User: My target is a NUDIX domain-containing protein from a Caldilineaceae bacterium, possibly just one domain of it. The site is a helix and the loops around it, and the binder is an antibody Fv.

Target: MNEPEMTTWDGKTVSRTEPHGASIIVYRQNDKVIELLILHRAHADEPNGDWAWTPPSGARYPGEEPADCARRELWEETGLRLDIRYIPRAVQSWYLYAAQAAPHDEIVLDGEHDQYAWAPVAEAVRRCRPAPVSDGIQTVVDALGL

Starting binder: VH: DVQLQESGPSLVKPSQTLSLTCSVTGDSLSSRIISWIRKFPGNRLEYMGYVASEGTTNYNPSLKSRISITRDTSKNQYYLDLNSVTTEDTATYYCANNKLAYWGQGTLVTVSA VL: DIVLTQSPATLSVTPGNSVSLSCRASQSVDFFLHWYQQKSHESPRLLIKYAKILESGIPSRFSGSGSGTDFTLSINSVETEDFGMYFCQQPGTNNYTFGGGTKLEIK

Predicted starting complex, target first:
Amino acid sequence: MNEPEMTTWDGKTVSRTEPHGASIIVYRQNDKVIELLILHRAHADEPNGDWAWTPPSGARYPGEEPADCARRELWEETGLRLDIRYIPRAVQSWYLYAAQAAPHDEIVLDGEHDQYAWAPVAEAVRRCRPAPVSDGIQTVVDALGL
Amino acid sequence: DVQLQESGPSLVKPSQTLSLTCSVTGDSLSSRIISWIRKFPGNRLEYMGYVASEGTTNYNPSLKSRISITRDTSKNQYYLDLNSVTTEDTATYYCANNKLAYWGQGTLVTVSA
Amino acid sequence: DIVLTQSPATLSVTPGNSVSLSCRASQSVDFFLHWYQQKSHESPRLLIKYAKILESGIPSRFSGSGSGTDFTLSINSVETEDFGMYFCQQPGTNNYTFGGGTKLEIK
């Protein structure tokens, strides 16, 4: 049985079967504040517009397990190799994972991102648009009690 | 499409500094982090290090005392300096993107008296 | 550093036959293991990424398998254009390392 494919703007073959990708909500505890990792896309049309700031995320290759996709994208976009936890929800087109980073973990951005921030939860939710992105963040925050 | 091209001298004397340039053209997204790799006679590959657009570097520990990787963002050029070379530094030198998916053509540098 | 040991050092094969090349890591690299081909006078070419994901443009006769410490690159029905060097590579936290290579040559 062949898995259907589609191609990204940069020529990557990706899965058309669900989930199409994954997001990884990376958190750390800095003193008494929970901070979330958010990344800025290098070529965002508007610097703080829709899709400009998001958690680490990316599309799934055909035949790739969703958890493998999450760990791969996390490493590609941030250089981090963390244990991940699946956060179930009703939406099946895009999976959510959580991962905890240490305060000293270094971020090495890929070429598709030009900035990153460790932001408090409320700020991360406010800065990451549109609603599907911020709803995903809030889902993980709620599930973990952050 | 991104293209990478190495340039610099093909012959360097022992104890001198080997200096190479990687010129990058095309899609700038995949050129934000540039790595240097070398291939010795006998087909051994060695990762040398990278520089990111914001200036962060990471060097192979075996080279850290002699290597410097820098960039000029206005020219989209990346530079490798390797100090105090010996004949053991004779190799083909490549620049590549951080995923090592796009490589330059390579330039042979011979270190000889 | 993580040492990648490739075997055999040289593999002779008649075109049309299938082969497998081995890469063993000194400690687990999970699925973070890539395969490259390098022909004479060419730059390395990425074939397989993350142990088993075929790079765009690479013929489907190439496949990868394995995880942890033991990895295999398979070439089904070797073609004359496949002869050359094959390297495995792992992207480590501090240092990317390459295997010593396997030379695939005509029998």
């Amino acid at each position: 049985m062949n898995e259907p494919e589609m191609t990204t703007w940069d020529g990557k073959t990706v899965s058309r079967t669900e989930p199409h990708g994954a997001s990884i909500i990376v958190y750390r505890q800095n003193d008494k504040v929970i901070e979330l990792l958010i990344l800025h896309r290098a070529h965002a049309d508007e610097p703080n517009g829709d899709w400009a700031w998001t958690p680490p995320s990316g599309a799934r290759y055909p035949g790739e397990e969703p958890a493998d996709c999450a760990r791969r994208e996390l490493w590609e976009e941030t250089g981090l190799r963390l244990d991940i936890r699946y956060i179930p929800r009703a939406v099946q087109s895009w999976y959510l994972y959580a991962a905890q980073a240490a305060p000293h973990d270094e971020i090495v951005l890929d070429g598709e991102h030009d900035q990153y921030a460790w932001a408090p939860v409320a700020e991360a939710v406010r800065r990451c648009r549109p609603a599907p992105v911020s709803d995903g963040i809030q889902t993980v925050v709620d599930a973990l009690g952050l | 499409d991104v293209q990478l091209q190495e340039s610099g001298p093909s012959l360097v004397k022992p104890s001198q500094t080997l200096s190479l340039t990687c010129s990058v053209t095309g899609d700038s997204l995949s050129s934000r982090i540039i790595s240097w790799i070398r291939k010795f006679p006998g087909n051994r590959l060695e990762y040398m290090g990278y520089v990111a657009s914001e200036g962060t570097t990471n060097y192979n520990p075996s080279l850290k005392s002699r290597i410097s990787i820098t960039r000029d963002t206005s020219k989209n050029q990346y530079y490798l300096d390797l100090n105090s070379v010996t004949t053991e530094d004779t190799a083909t030198y490549y620049c590549a993107n951080n995923k090592l998916a796009y490589w330059g053509q390579g330039t042979l540098v011979t270190v000889s008296a | 550093d993580i040492v990648l040991t490739q075997s055999p050092a040289t593999l002779s094969v008649t075109p049309g036959n299938s082969v497998s090349l081995s890469c063993r890591a000194s400690q687990s690299v999970d699925f973070f293991l890539h395969w490259y081909q390098q022909k004479s006078h060419e730059s390395p070419r990425l074939l397989i990424k993350y142990a088993k994901i075929l790079e765009s443009g690479i013929p489907s006769r190439f496949s990868g398998s394995g995880s942890g410490t033991d990895f295999t690159l398979s070439i089904n029905s070797v073609e004359t254009e496949d002869f050359g060097m094959y390297f495995c590579q792992q992207p480590g936290t501090n240092n990317y390392t390459f295997g010593g290579g396997t030379k695939l040559e005509i029998k």

How do they meet?

Model: Every structure and binding outcome here is computed, and none is measured. H: and L: mark the binder's heavy and light chains, target residues have no prefix, and numbering is sequential along each chain.

The light chain covers the helix. L:D30 forms a salt bridge with R71, L:F31 lies against D68, R71 and R72, and L:Y50 rests on R72 and W75 while hydrogen bonding to E76. L:F32 and L:P91 meet W75 and the loop residue R81, and L:K49 and L:I53 meet Y61. The heavy chain reaches H43, V108 and G111.

User: What happens with H:S28->K, L:F32->I and L:Y96->F?

Model: This mutant is predicted to bind far worse. In the parent sequence, meaning the best design so far, L:F32 in CDR-L1 covers W75 and R81, while the other positions contribute little contact. Losing that ring may matter, but the mutant cannot be placed reliably, so its contacts are unknown.

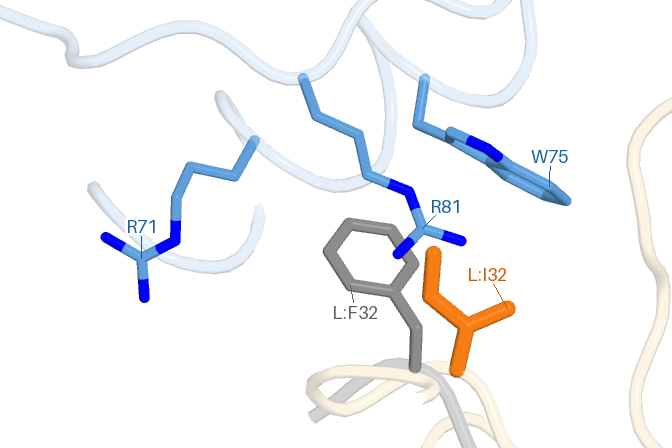
L:F32->I beside R71, W75 and R81, with the old side chain gray, the new one orange and target residues blue. Throughout, dashed lines are the polar contacts of just the one model drawn; some don't hold up in repeat predictions, and the text doesn't count them.

User: And H:S28->N alone?

Model: Predicted binding is about the same, so the parent sequence stays. Neither serine nor asparagine at this CDR-H1 position keeps contact with the target.

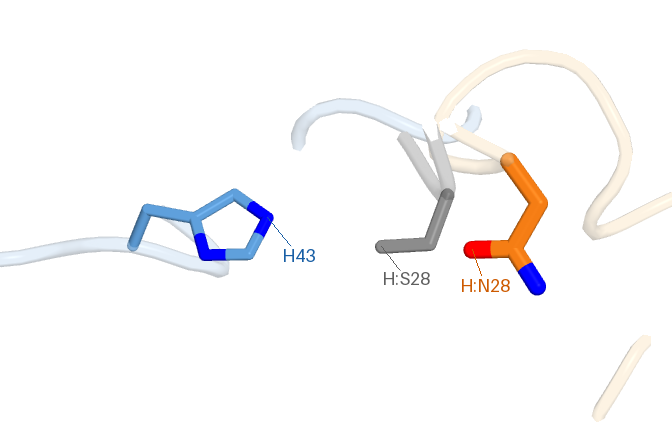
H:S28->N, shown with target H43.

User: What about L:D30->Y, L:I53->M and L:G92->D?

Model: Together they are predicted to bind far worse, with no dependable placement. Tyrosine cannot reproduce the L:D30 salt bridge to R71, a plausible cost. However, L:I53 against Y61 and L:G92 at the edge of R81 change too, so the blame cannot be assigned.

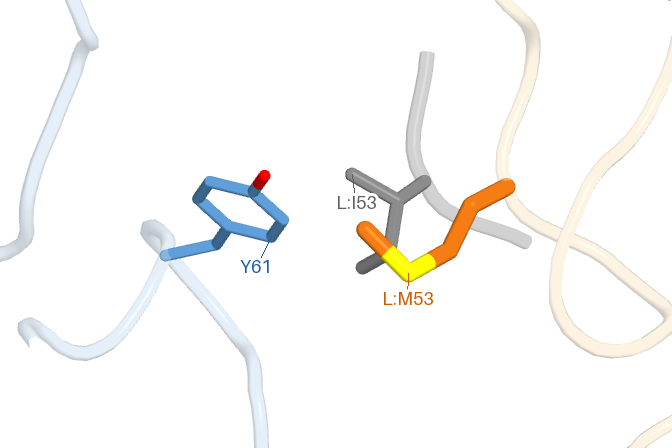
L:I53->M next to target Y61.

User: What does H:N98->R do?

Model: It is predicted to bind better and becomes the parent sequence. The CDR-H3 asparagine only grazes D110, whereas the longer arginine hydrogen bonds to the V108 backbone. Neighboring H:K99 also gains a salt bridge with E76, so part of the benefit may be indirect.

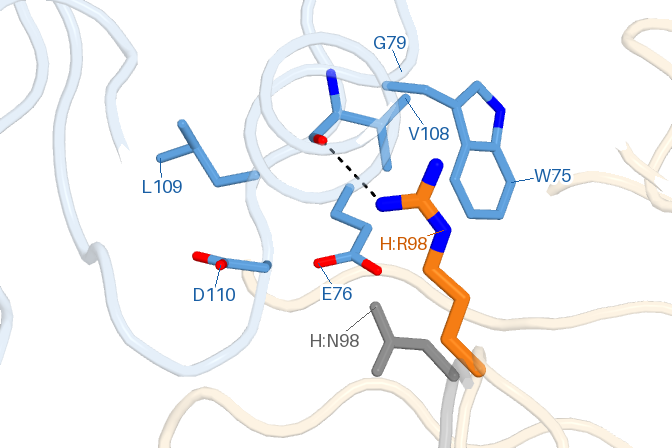
H:N98->R among W75, E76, G79, V108, L109 and D110.

User: How about H:A52->E, L:F31->W and L:I53->L?

Model: The prediction is far worse binding, and the bound arrangement is uncertain. L:F31 had lain against D68 and R71, and L:I53 against Y61 and E64, while H:A52 had no lasting contact. A larger ring or different branching may fit poorly, though the contacts cannot settle it.

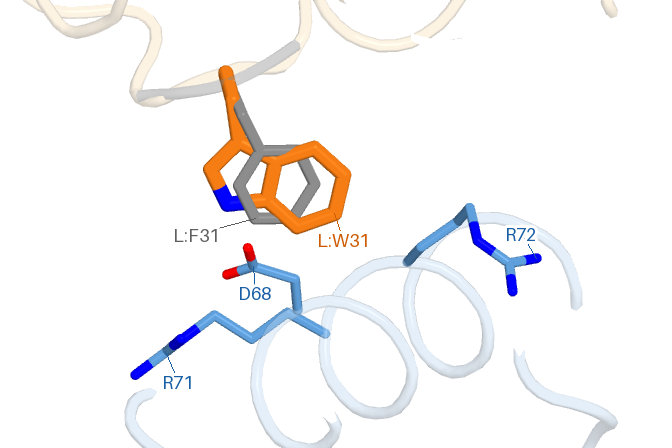
L:F31->W with D68, R71 and R72.

User: And H:R98->L, L:Y50->L and L:Y96->G?

Model: This combination is predicted to bind far worse and finds no convincing position. Leucine side chains cannot make the hydrogen bonds from H:R98 to V108 or from L:Y50 to E76, which probably hurts. L:Y96 had only brushed W75.

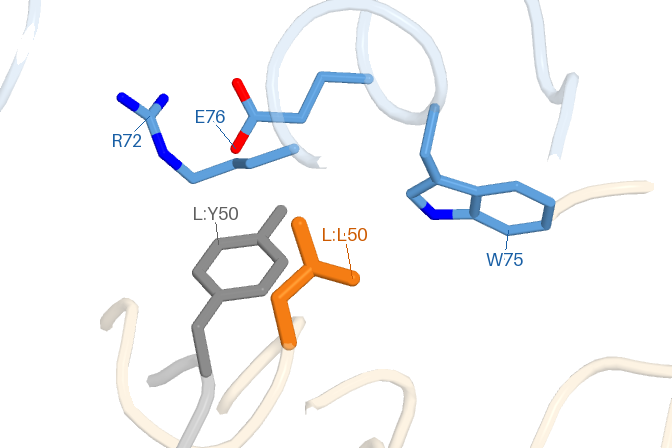
L:Y50->L with R72, W75 and E76.

User: What of H:I33->P, H:Y50->Q, L:F32->V and L:Y50->K?

Model: Far worse binding is expected, with no trustworthy complex. The mutations remove aromatic rings from H:Y50 on V108, L:F32 on W75 and R81, and L:Y50 on R72 and E76. That likely costs packing, and proline might also distort CDR-H1.

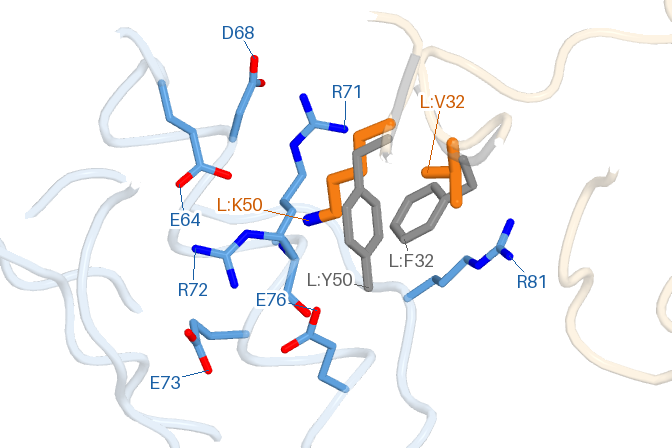
L:Y50->K and L:F32->V laid onto the parent's pose, near R71, R72, E76 and R81.

User: Suppose the mutations are H:S31->G, H:K99->E, L:F31->I and L:F32->Y.

Model: That mutant is predicted to bind worse. H:E99 loses the salt bridge to E76 and puts one acid near another, the likeliest cause. L:I31 keeps D68 but releases R71, and H:G31 stays off the target like the serine before it. New hydrogen bonds, from L:Y32 to the R71 backbone and H:R98 to the W75 backbone, apparently do not compensate.

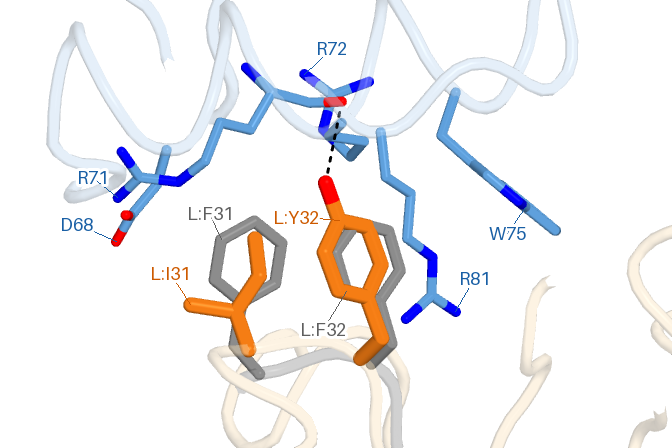
L:F32->Y and L:F31->I with D68, R71, R72, W75 and R81.

User: What about L:F31->N, L:Y50->L, L:K52->L and L:G92->S?

Model: Modelled binding is far worse, and no reliable placement emerges. L:K52 and L:G92 had only skimmed G63 and R81, respectively. Suspicion therefore falls on removing the L:F31 and L:Y50 rings from the helix, along with the hydrogen bond to E76.

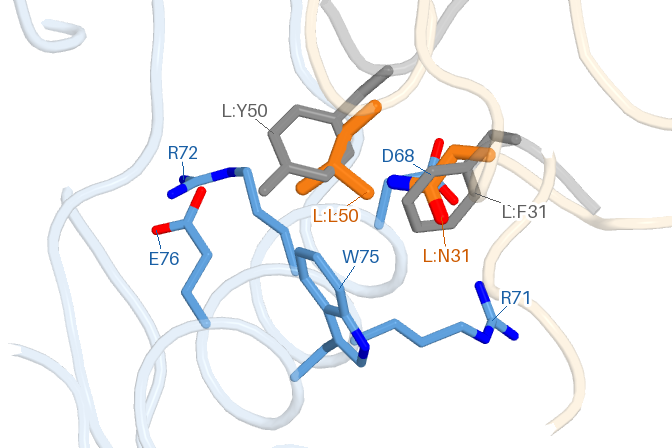
L:Y50->L and L:F31->N with D68, R71, R72, W75 and E76.

User: And H:S31->T, L:D30->R, L:K49->R and L:Y50->H?

Model: These are predicted to bind far worse, leaving the new contacts unresolved. L:R30 replaces the acidic partner of R71 with a like charge, which could repel it. The hydrogen bonds from framework residue L:K49 to Y61 and from L:Y50 to E76 may also suffer.

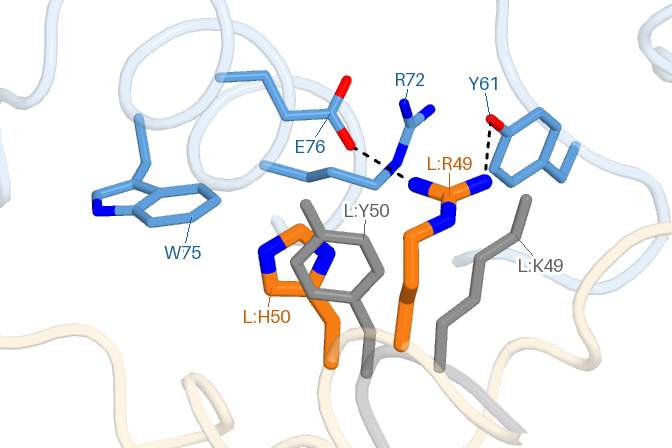
L:Y50->H and L:K49->R with Y61, R72, W75 and E76.

User: How do H:S31->Y, H:R98->K, L:F31->R and L:F32->W fare?

Model: The mutant is predicted to bind far worse, despite attractive new contacts. L:R31 pairs with D68, L:W32 spreads onto R71, and H:Y31 grazes G111. H:K98 trades the V108 backbone for those of W75 and E76. The L:D30 salt bridge to R71 disappears, which may contribute, but the contacts do not fully explain so large a drop.

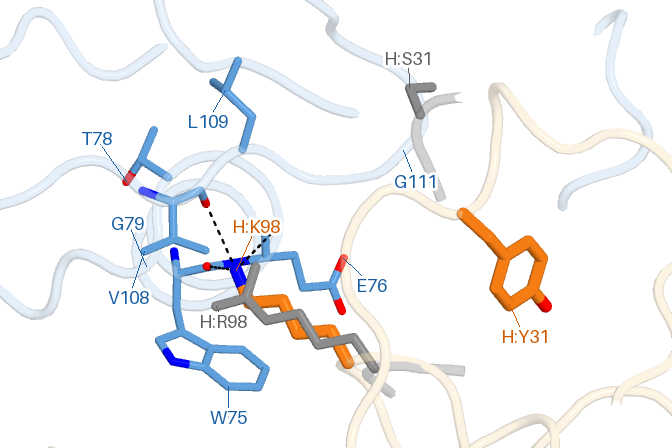
H:R98->K and H:S31->Y with W75, E76, V108 and G111.

User: What happens with H:L29->H, H:K99->R and L:F31->I?

Model: Better binding is predicted, and all three enter the parent sequence. H:L29 has no stable contact by this stage, whereas histidine lies against H43 and hydrogen bonds to it. H:R99 keeps the E76 salt bridge and adds contact with W75, as suits a flat, charged group beside an aromatic ring. The L:V29 backbone also bonds to R81. L:I31 keeps D68 but gives up R71, and may simply be tolerated.

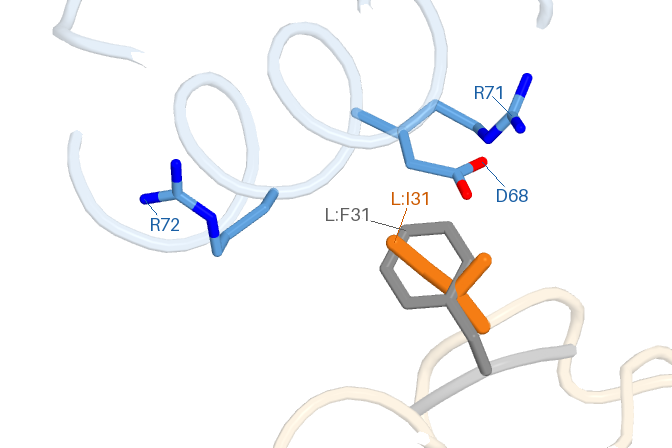
L:F31->I with D68, R71 and R72.

User: And H:H29->N, H:R99->H and L:I31->F?

Model: This one is predicted to bind worse. H:N29 still hydrogen bonds to H43, and L:F31 regains R71. H:H99 stays against W75 and E76, but the mostly neutral histidine loses the salt bridge, suggesting that charge matters here. Contacts from L:V29 to R81 and L:I53 to E64 also go.

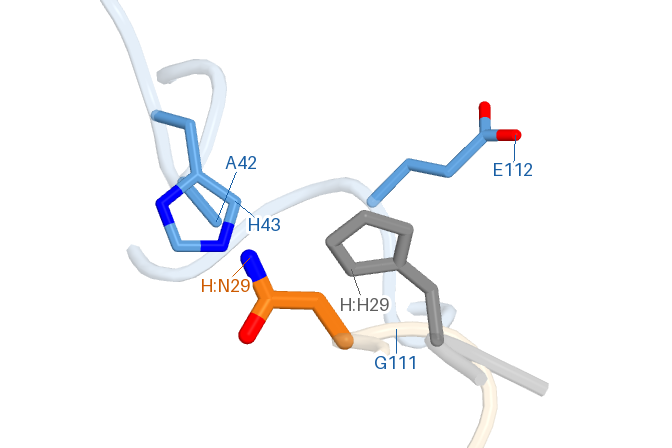
H:H29->N with target A42, H43, G111 and E112.

User: What about H:H29->R, H:R98->G, H:R99->H and L:G92->K?

Model: Predicted binding is far worse. CDR-H3 loses both the H:R99 salt bridge and the H:R98 hydrogen bond, which in this parent goes to the E76 backbone. H:R29 leaves H43 for G111, and L:V29 and L:F32 lose R81. Although the L:K92 backbone and L:N94 bond to R81, the looser hold on E76 may outweigh that.

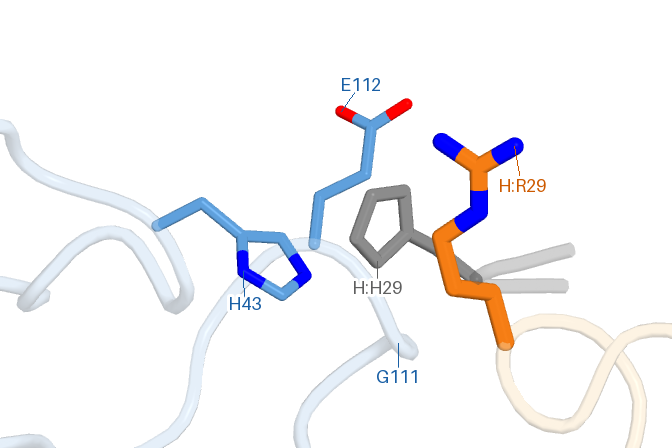
H:H29->R with target H43, G111 and E112.

User: How about H:H29->V, L:D30->K, L:F32->M and L:G92->A?

Model: They are predicted to bind far worse. L:K30 finds D83 but puts a positive charge beside R71, where aspartate had paired. L:M32 keeps W75 while losing R71 and R81, and H:V29 shifts from H43 to G111 and E112. The CDR-L1 changes seem the likeliest cost, and gains such as the L:A92 backbone bond to R81 do not rescue the mutant.

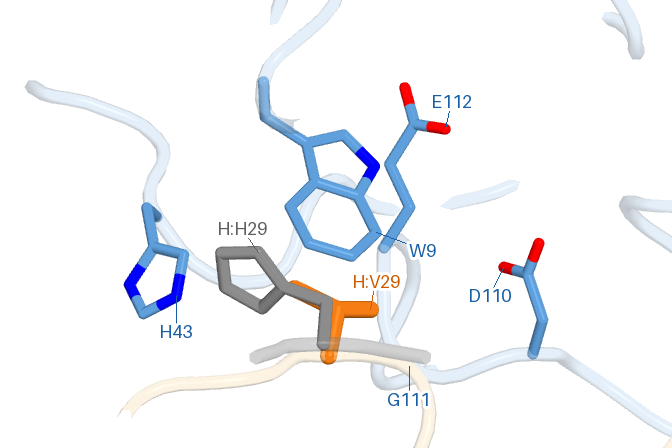
H:H29->V with target W9, H43, D110, G111 and E112.

User: And H:I33->Y, H:R98->N and L:Y50->R?

Model: The computed result is far worse binding, without a credible placement. L:R50 would bring positive charge near R72, where tyrosine had fitted against R72, W75 and E76. H:N98 may be too short to reach the E76 backbone, and H:Y33 adds bulk where isoleucine just reached V108 and L109.

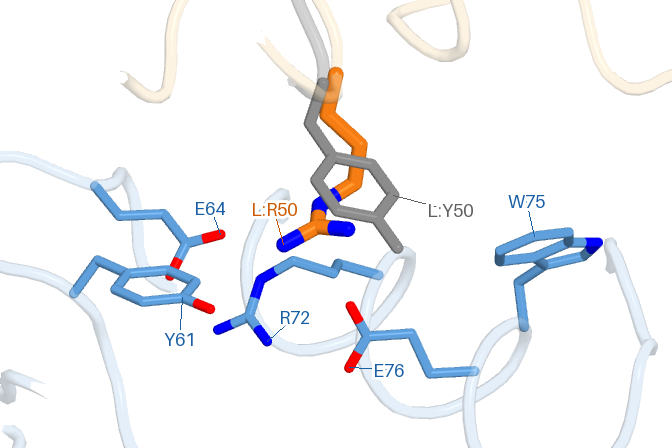
L:Y50->R laid onto the parent's pose, with Y61, E64, R72, W75 and E76.

User: What do H:S30->K, L:A51->R, L:P91->S and L:T93->S do?

Model: This mutant is predicted to bind better and becomes the parent sequence. In CDR-L2, L:R51 forms a salt bridge with D68, where alanine had no lasting contact, and neighboring L:K52 now engages E65 and the G63 backbone. Positive charge plausibly suits this acidic patch.

In CDR-L3, L:S91 preserves proline's contacts with W75 and R81, and L:S93 turns a glancing contact with R81 into a backbone hydrogen bond, while L:V29 loses its own. H:R99 adds a salt bridge to D110, and H:K30, like the serine, stays off the target. No single mutation can take the credit.

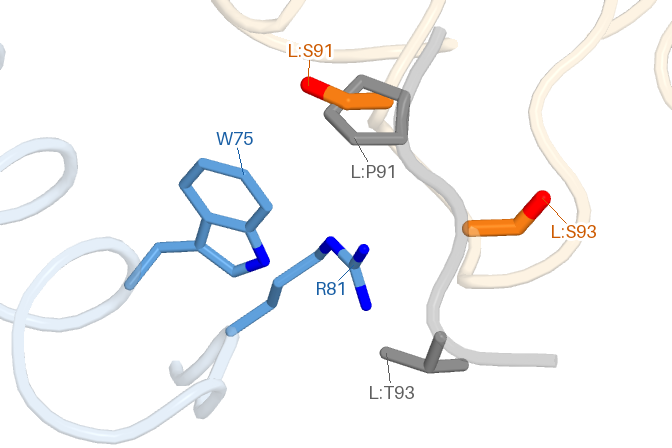
L:P91->S and L:T93->S with W75 and R81.

User: Which design is best overall?

Model: That last mutant, which is predicted to bind far better than the start and has a confidently modelled interface. It carries H:L29->H, H:S30->K, H:N98->R, H:K99->R, L:F31->I, L:A51->R, L:P91->S and L:T93->S.

Its sequence: VH: DVQLQESGPSLVKPSQTLSLTCSVTGDSHKSRIISWIRKFPGNRLEYMGYVASEGTTNYNPSLKSRISITRDTSKNQYYLDLNSVTTEDTATYYCANRRLAYWGQGTLVTVSA VL: DIVLTQSPATLSVTPGNSVSLSCRASQSVDIFLHWYQQKSHESPRLLIKYRKILESGIPSRFSGSGSGTDFTLSINSVETEDFGMYFCQQSGSNNYTFGGGTKLEIK

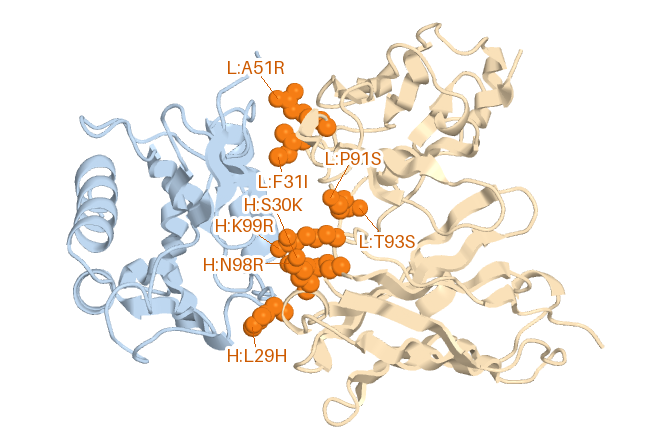
The whole final complex, with the target pale blue, the binder pale orange and side chains that differ from the start as orange spheres.

User: So what does this target want from a binder?

Model: The predictions favor aromatic rings on the helix, surrounded by matched charges. L:F32 covers W75 and R81, and L:Y50 covers R72 and W75 while bonding to E76. Around them, they favor an acid at L:30 for R71, basic residues at L:51 and L:52 for D68 and E65, and arginines at H:98 and H:99 for the backbone and side chain of E76. L:K49 and L:I53 hold Y61, and CDR-L3 holds R81 largely through its backbone.

They disfavor a positive charge at L:30, an acidic or neutral residue at H:99, and replacing L:Y50 or removing the ring at L:32. Those lessons come from combined mutations, and only H:N98->R shows a predicted gain in isolation. Extra contacts elsewhere generally fail to make up for breaking the charge pairs with R71 and E76.